# Shaping a minibinder against a helix-turn-helix protein

The target was a helix-turn-helix DNA binding domain protein, possibly represented here by a single domain. Its binding site was mostly helical and rich in aromatic side chains, with small residues and a few charges among them.

Target sequence: MYHPREREPKTLAEAVAYATFWYADSGWHAFVTGWAYGKGIPTRELVEFKSRGREAMIAWADIEIRKG

Starting binder, 93 residues: SSEKDIEELIKALKSSKLKRKDLEFFLYMLLGQAEIGFMKARRIVREIEKKAGGSDKEFKRNLIDFIREERKNYPQNSESLREIIREIKEFSQ

The target's Tyr18, Trp22, Tyr23 and Phe31 formed an aromatic patch, Ser26, Ala30 and Gly34 ran along a helix face, and Tyr37, Lys39 and Lys50 lay beyond. The binder met them with helix 2, the following loop, and helices 3 and 5.

Every structure and change in binding described here was computed, and none was measured. Each design added one edit to the incumbent, the best design up to that point, and was compared with it.

## Helix 2, its loop and helix 5

The first design, p.Gly32Arg, had far lower predicted affinity than the starting binder. Binder Gly32, in helix 2, had only grazed target Phe31, Gly34 and Trp35, and with arginine no reliable complex was modelled. A glycine facing the target can be valuable for the room it leaves, and a long, charged side chain probably did not fit.

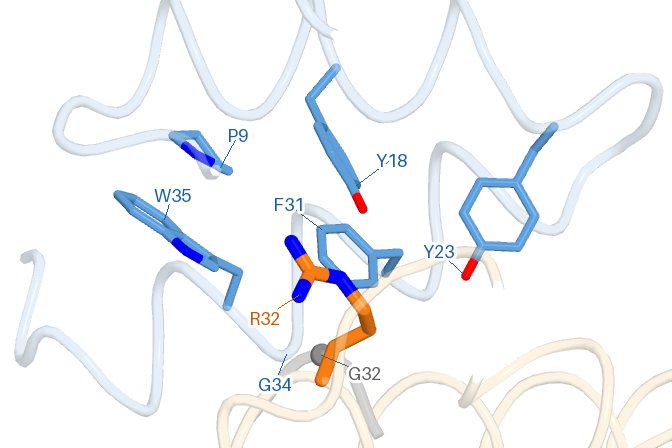
The p.Gly32Arg design laid onto the earlier pose near target Phe31, Gly34 and Trp35, with the old side chain in gray, the new one in orange and target residues in blue. Throughout, dashed lines are the polar contacts of just the one model drawn; a bond that most other predictions lack is treated as absent in the text.

In helix 5, p.Glu87Phe sharply lowered predicted affinity. The glutamate had rested against target Tyr37, hydrogen-bonded to it and formed a salt bridge with target Lys50. Phenylalanine could make neither polar interaction, and the binder's placement became uncertain.

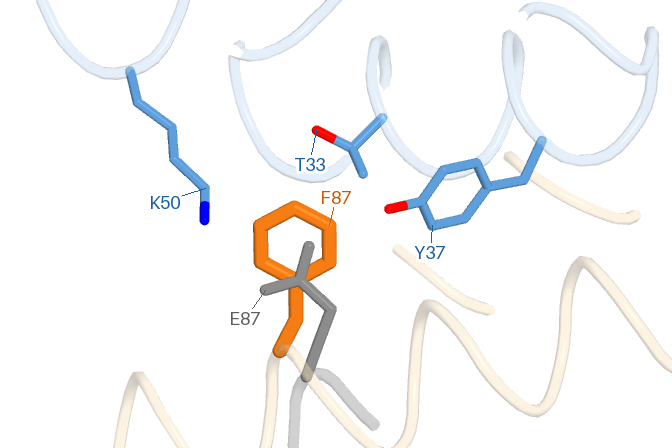
The p.Glu87Phe edit beside target Thr33, Tyr37 and Lys50.

Predicted affinity was also much lower with p.Gly37Ala. This loop glycine of the binder had lightly touched target Glu8 and Tyr18, whereas the alanine design had no dependable pose. Glycine can adopt backbone angles that strain other residues, so even a methyl group may have disturbed the turn.

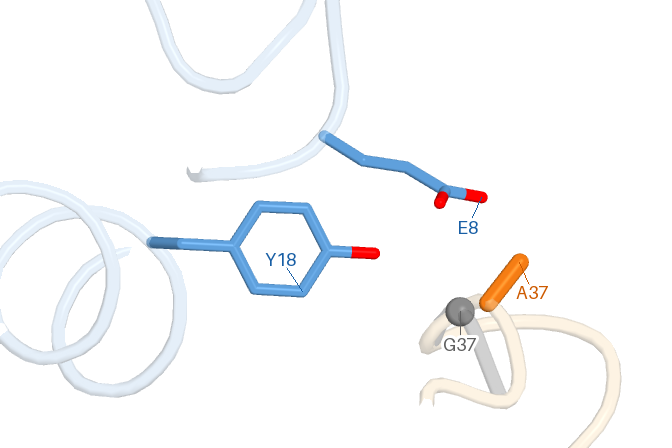
The p.Gly37Ala design laid onto the earlier pose near target Glu8 and Tyr18.

With p.Glu83Met, predicted affinity fell a long way. Binder Glu83, in helix 5, had lain against target Tyr37. Methionine might seem a good partner for a ring, yet no convincing complex emerged, and the old contact alone did not explain why.

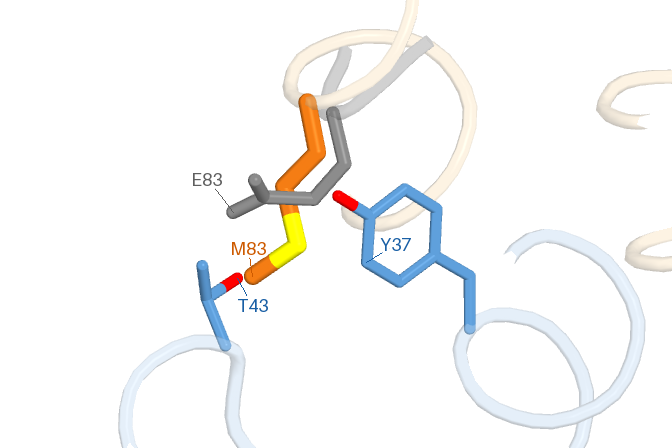
The p.Glu83Met edit beside target Tyr37 and Thr43.

One turn earlier in that helix, p.Ser80Arg gave far lower predicted affinity. The small serine had also sat against target Tyr37. Arginine left the binding mode unresolved, plausibly because it needed more space than was available.

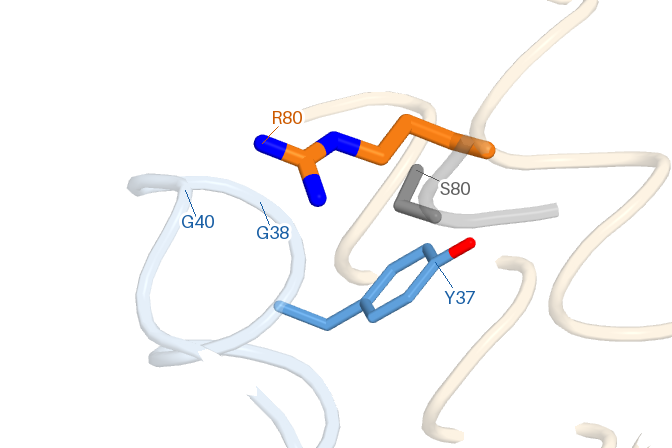
The p.Ser80Arg edit beside target Tyr37, Gly38 and Gly40.

The p.Glu87Val design had much lower predicted affinity. Valine could not reproduce the glutamate's bonds to target Tyr37 and Lys50, and no trustworthy pose was found. Since small and large hydrophobic residues had fared alike, lost polarity was a likelier cause than bulk.

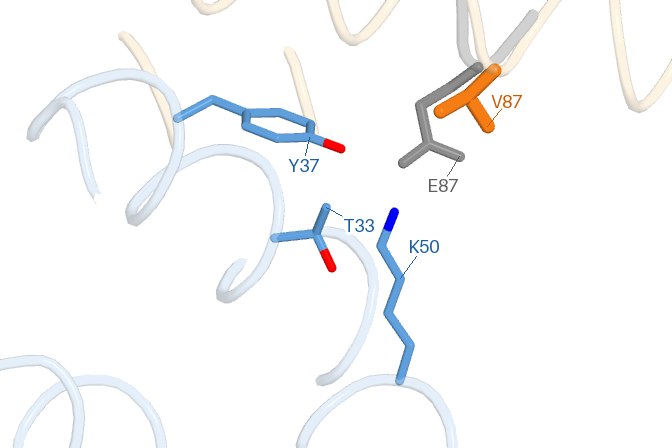
The p.Glu87Val design laid onto the earlier pose near target Thr33, Tyr37 and Lys50.

## The aromatic patch and the helix face

In helix 3, p.Phe38Tyr brought a steep drop in predicted affinity. Binder Phe38 had nestled against target Tyr18, Trp22 and Tyr23, with its backbone hydrogen-bonded to Tyr18. Tyrosine adds only a hydroxyl, but the complex could no longer be modelled with confidence. That group may have been crowded, or buried without a partner.

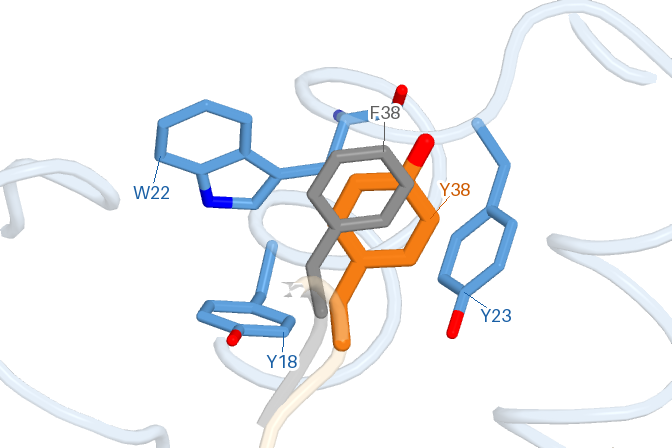
The p.Phe38Tyr design laid onto the earlier pose among target Tyr18, Trp22 and Tyr23.

Back in helix 2, p.Gln33Ala gave higher predicted affinity, and this design became the incumbent. Alanine kept the glutamine's contact with target Gly34, while binder Phe25 gained one with target Ser26. A short, helix-favoring side chain opposite a glycine probably let the two helices settle together more comfortably. Subsequent designs carried Ala33.

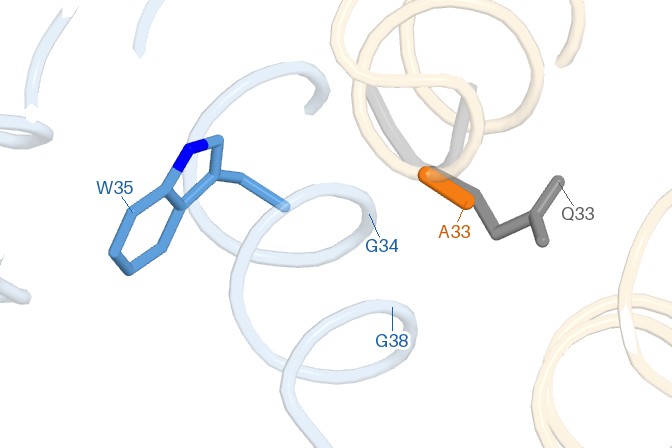
The p.Gln33Ala edit beside target Gly34, Trp35 and Gly38.

Predicted affinity was essentially unchanged by p.Glu87Asp, so the edit was not kept. The shorter acid retained the hydrogen bond and packing with target Tyr37 but lost the salt bridge to target Lys50. This suggested that the hydrogen bond mattered more than the bridge, although a new contact between binder Ile84 and target Tyr37 may have compensated.

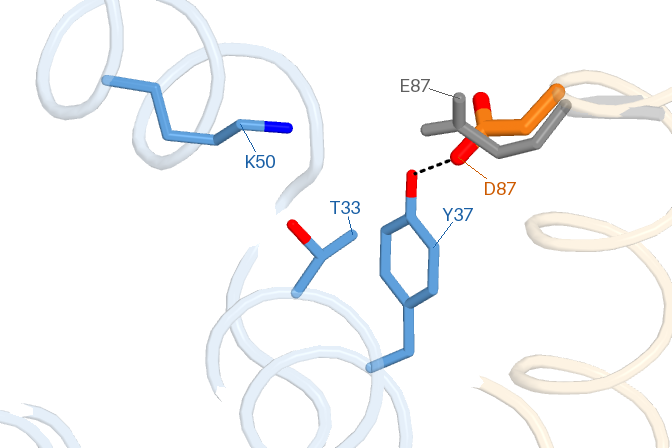
The p.Glu87Asp edit beside target Thr33, Tyr37 and Lys50.

The loop edit p.Gly37Pro left predicted affinity far lower. Like glycine, proline only brushed target Glu8 and Tyr18. Binder Tyr28 even gained packing on target Gly27, and binder Ala33 a backbone hydrogen bond with target Gly34, so the contacts did not explain the decline. Together with the alanine result, it pointed to a loop that needed glycine's backbone freedom.

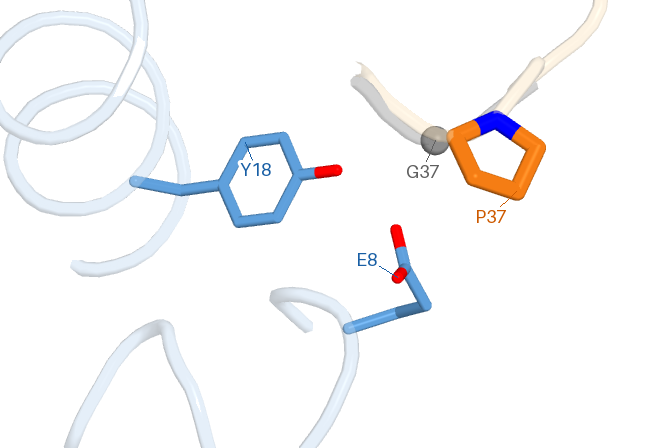
The p.Gly37Pro edit near target Glu8 and Tyr18.

For p.Phe25Glu, in helix 2, predicted affinity was lower. The ring had covered target Ser26 and Ala30, whereas glutamate only hydrogen-bonded to Ser26. A backbone hydrogen bond also appeared between binder Ala33 and target Gly34. Polar groups give up bonds to water on binding, so these gains probably could not repay the lost nonpolar packing.

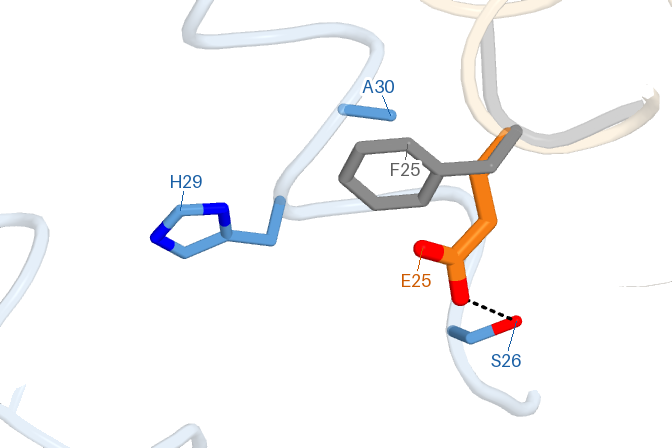
The p.Phe25Glu edit beside target Ser26, His29 and Ala30.

## Helix 5 and the binder's periphery

The p.Ser80Ala design about matched the incumbent in predicted affinity and was not adopted. In the incumbent, the serine hydrogen-bonded to the backbone of target Tyr37 and Gly38. Alanine gave up those bonds but still leaned on Tyr37. Set beside the arginine result, this implied that small size counted for more than the hydroxyl.

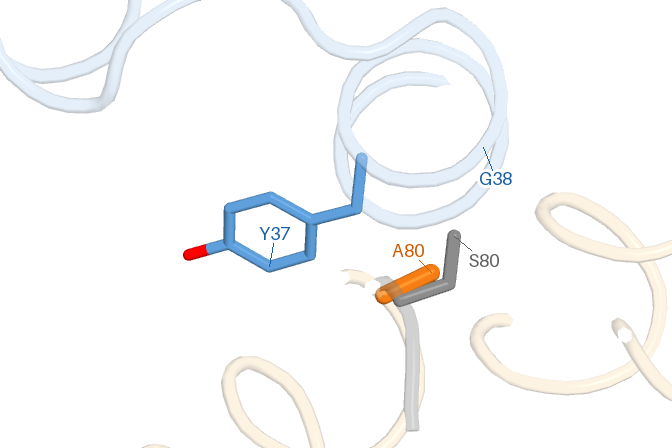
The p.Ser80Ala edit beside target Tyr37 and Gly38.

In helix 1, p.Ser2Val made no real difference to predicted affinity, and the incumbent stayed. Neither serine nor valine made lasting contact with the target, so the added hydrophobic surface had nothing there to cover.

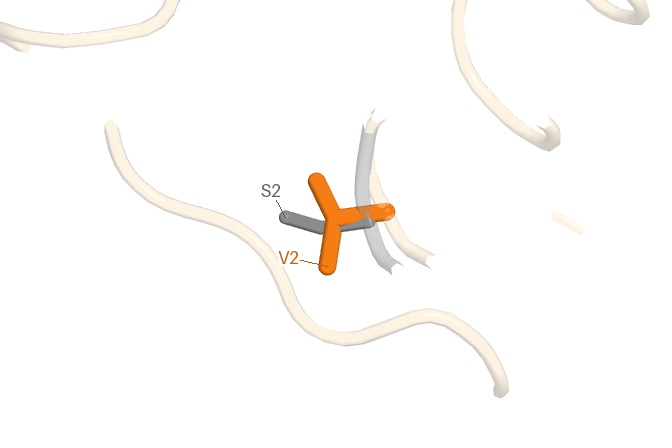
The p.Ser2Val edit, with no target residue close enough to be drawn.

Lower predicted affinity followed p.Asn77Pro, in the loop before helix 5. The asparagine had just reached target Gly38, and proline made no consistent contact. Losing a polar side chain near the target's backbone may have cost more than so light a touch suggested.

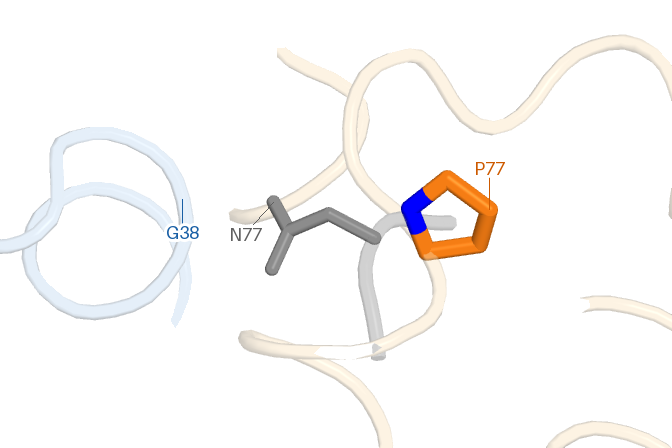
The p.Asn77Pro edit near target Gly38.

## The aromatic patch and the flanking loops

With p.Phe38Met, predicted affinity was much lower. Methionine preserved the backbone hydrogen bond to target Tyr18 and the packing on Tyr18, Trp22 and Tyr23, and it also reached target Phe31. Binder Met29 and Ala33 made new contacts with target Gly34, and binder Met39 with target Trp22, while binder Phe25 lost target Ser26. More contacts thus did not mean a better design. The patch seemed to prefer a rigid, wholly nonpolar ring, which neither methionine nor tyrosine supplied.

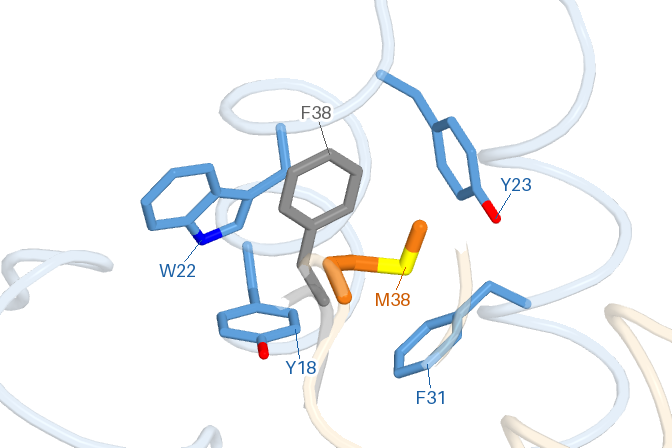
The p.Phe38Met edit among target Tyr18, Trp22, Tyr23 and Phe31.

The edit p.Asn77Leu drove predicted affinity far lower. Leucine lost the asparagine's slight contact with target Gly38. Elsewhere, binder Tyr28 gained target Gly27 and binder Phe25 lost target Ser26. Leucine resembles asparagine in size but, like proline, has no side-chain amide, so that group was probably useful to the loop or the interface.

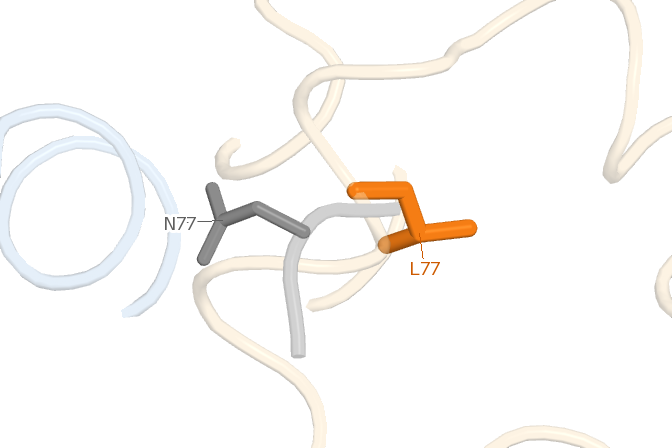
The p.Asn77Leu edit, with the old binder laid onto the new pose and no target residue close enough to be drawn.

In helix 2, p.Tyr28Ile produced higher predicted affinity, and the design took over as incumbent with both Ile28 and Ala33. In the previous incumbent, the tyrosine had packed only against target Tyr23. Isoleucine kept that contact and added target Ala30 and Phe31. Its compact, branched shape apparently suited this nonpolar recess better than a long, flat ring with a polar tip.

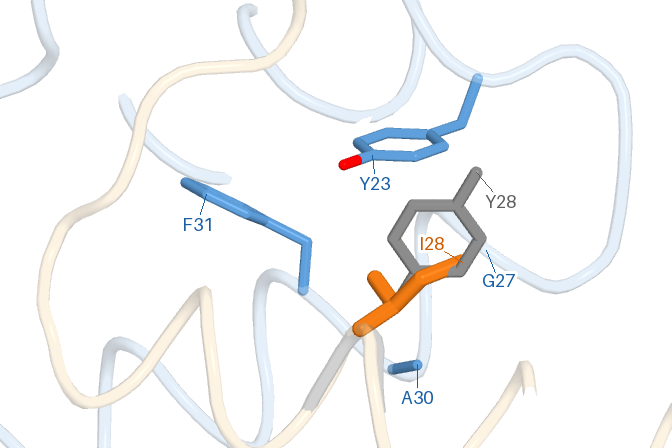
The p.Tyr28Ile edit beside target Tyr23, Gly27, Ala30 and Phe31.

Predicted affinity was far lower for p.Ala41Arg, in helix 3. The alanine had merely skimmed target Tyr23. Arginine formed a salt bridge with target Glu8, hydrogen-bonded to target Tyr18 and lay against target Phe31, while binder Arg42 gained target Trp22. However, binder Phe38 lost its backbone bond to target Tyr18 and its packing on target Tyr23, picking up target Arg5 and Glu8 instead. The new interactions appeared to come at the price of unseating that ring.

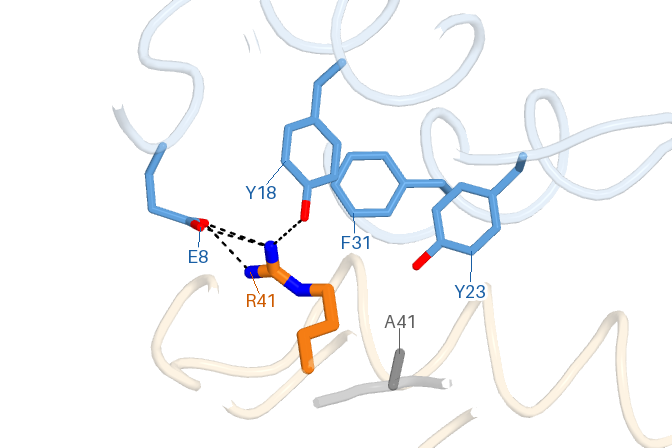
The p.Ala41Arg edit beside target Glu8, Tyr18, Tyr23 and Phe31.

In the loop after helix 2, p.Ile36Met left predicted affinity about level and was not retained. Both residues made only glancing contact with target Phe31, so the interface had little to distinguish them.

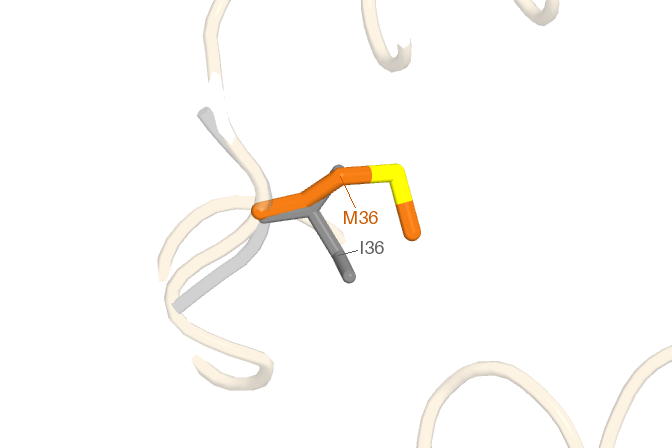
The p.Ile36Met edit, with no target residue close enough to be drawn.

## What the target wants

The best design combined p.Gln33Ala and p.Tyr28Ile. It had a confidently modelled interface and far higher predicted affinity than the starting binder.

Final sequence: SSEKDIEELIKALKSSKLKRKDLEFFLIMLLGAAEIGFMKARRIVREIEKKAGGSDKEFKRNLIDFIREERKNYPQNSESLREIIREIKEFSQ

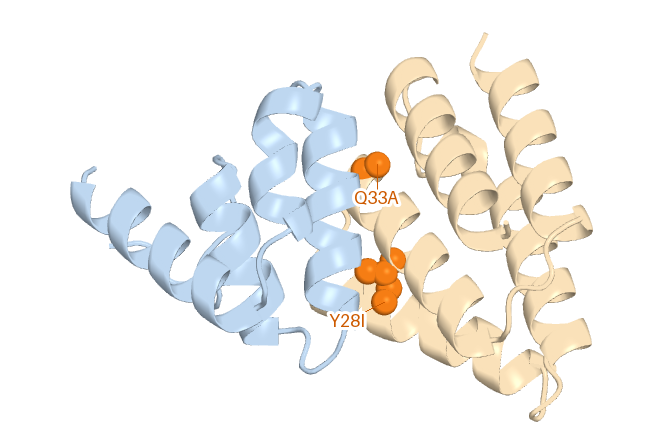
The final complex, with the target in pale blue, the binder in pale orange and the side chains that differ from the start as orange spheres.

Along binder helix 2, the predictions favored close nonpolar packing: Phe25 over target Ser26 and Ala30, Ile28 against target Tyr23, Ala30 and Phe31, and little bulk at Gly32 and Ala33. Binder Met29 packed on target Ala30 and Thr33, and binder Glu35 paired with target Lys39, though neither was varied. For the aromatic patch they favored binder Phe38, flanked by a flexible Gly37 and a small Ala41.

Around target Tyr37, they favored a small residue at binder position 80, glutamate over methionine at 83, and a hydrogen-bonding acid at 87. They also favored binder Asn77, which bonded to the backbone of target Gly38 in the final model. They weighed against arginine where small residues faced the target, hydrophobic replacements for those acids or that asparagine, a charge in place of Phe25, and new contacts that displaced Phe38.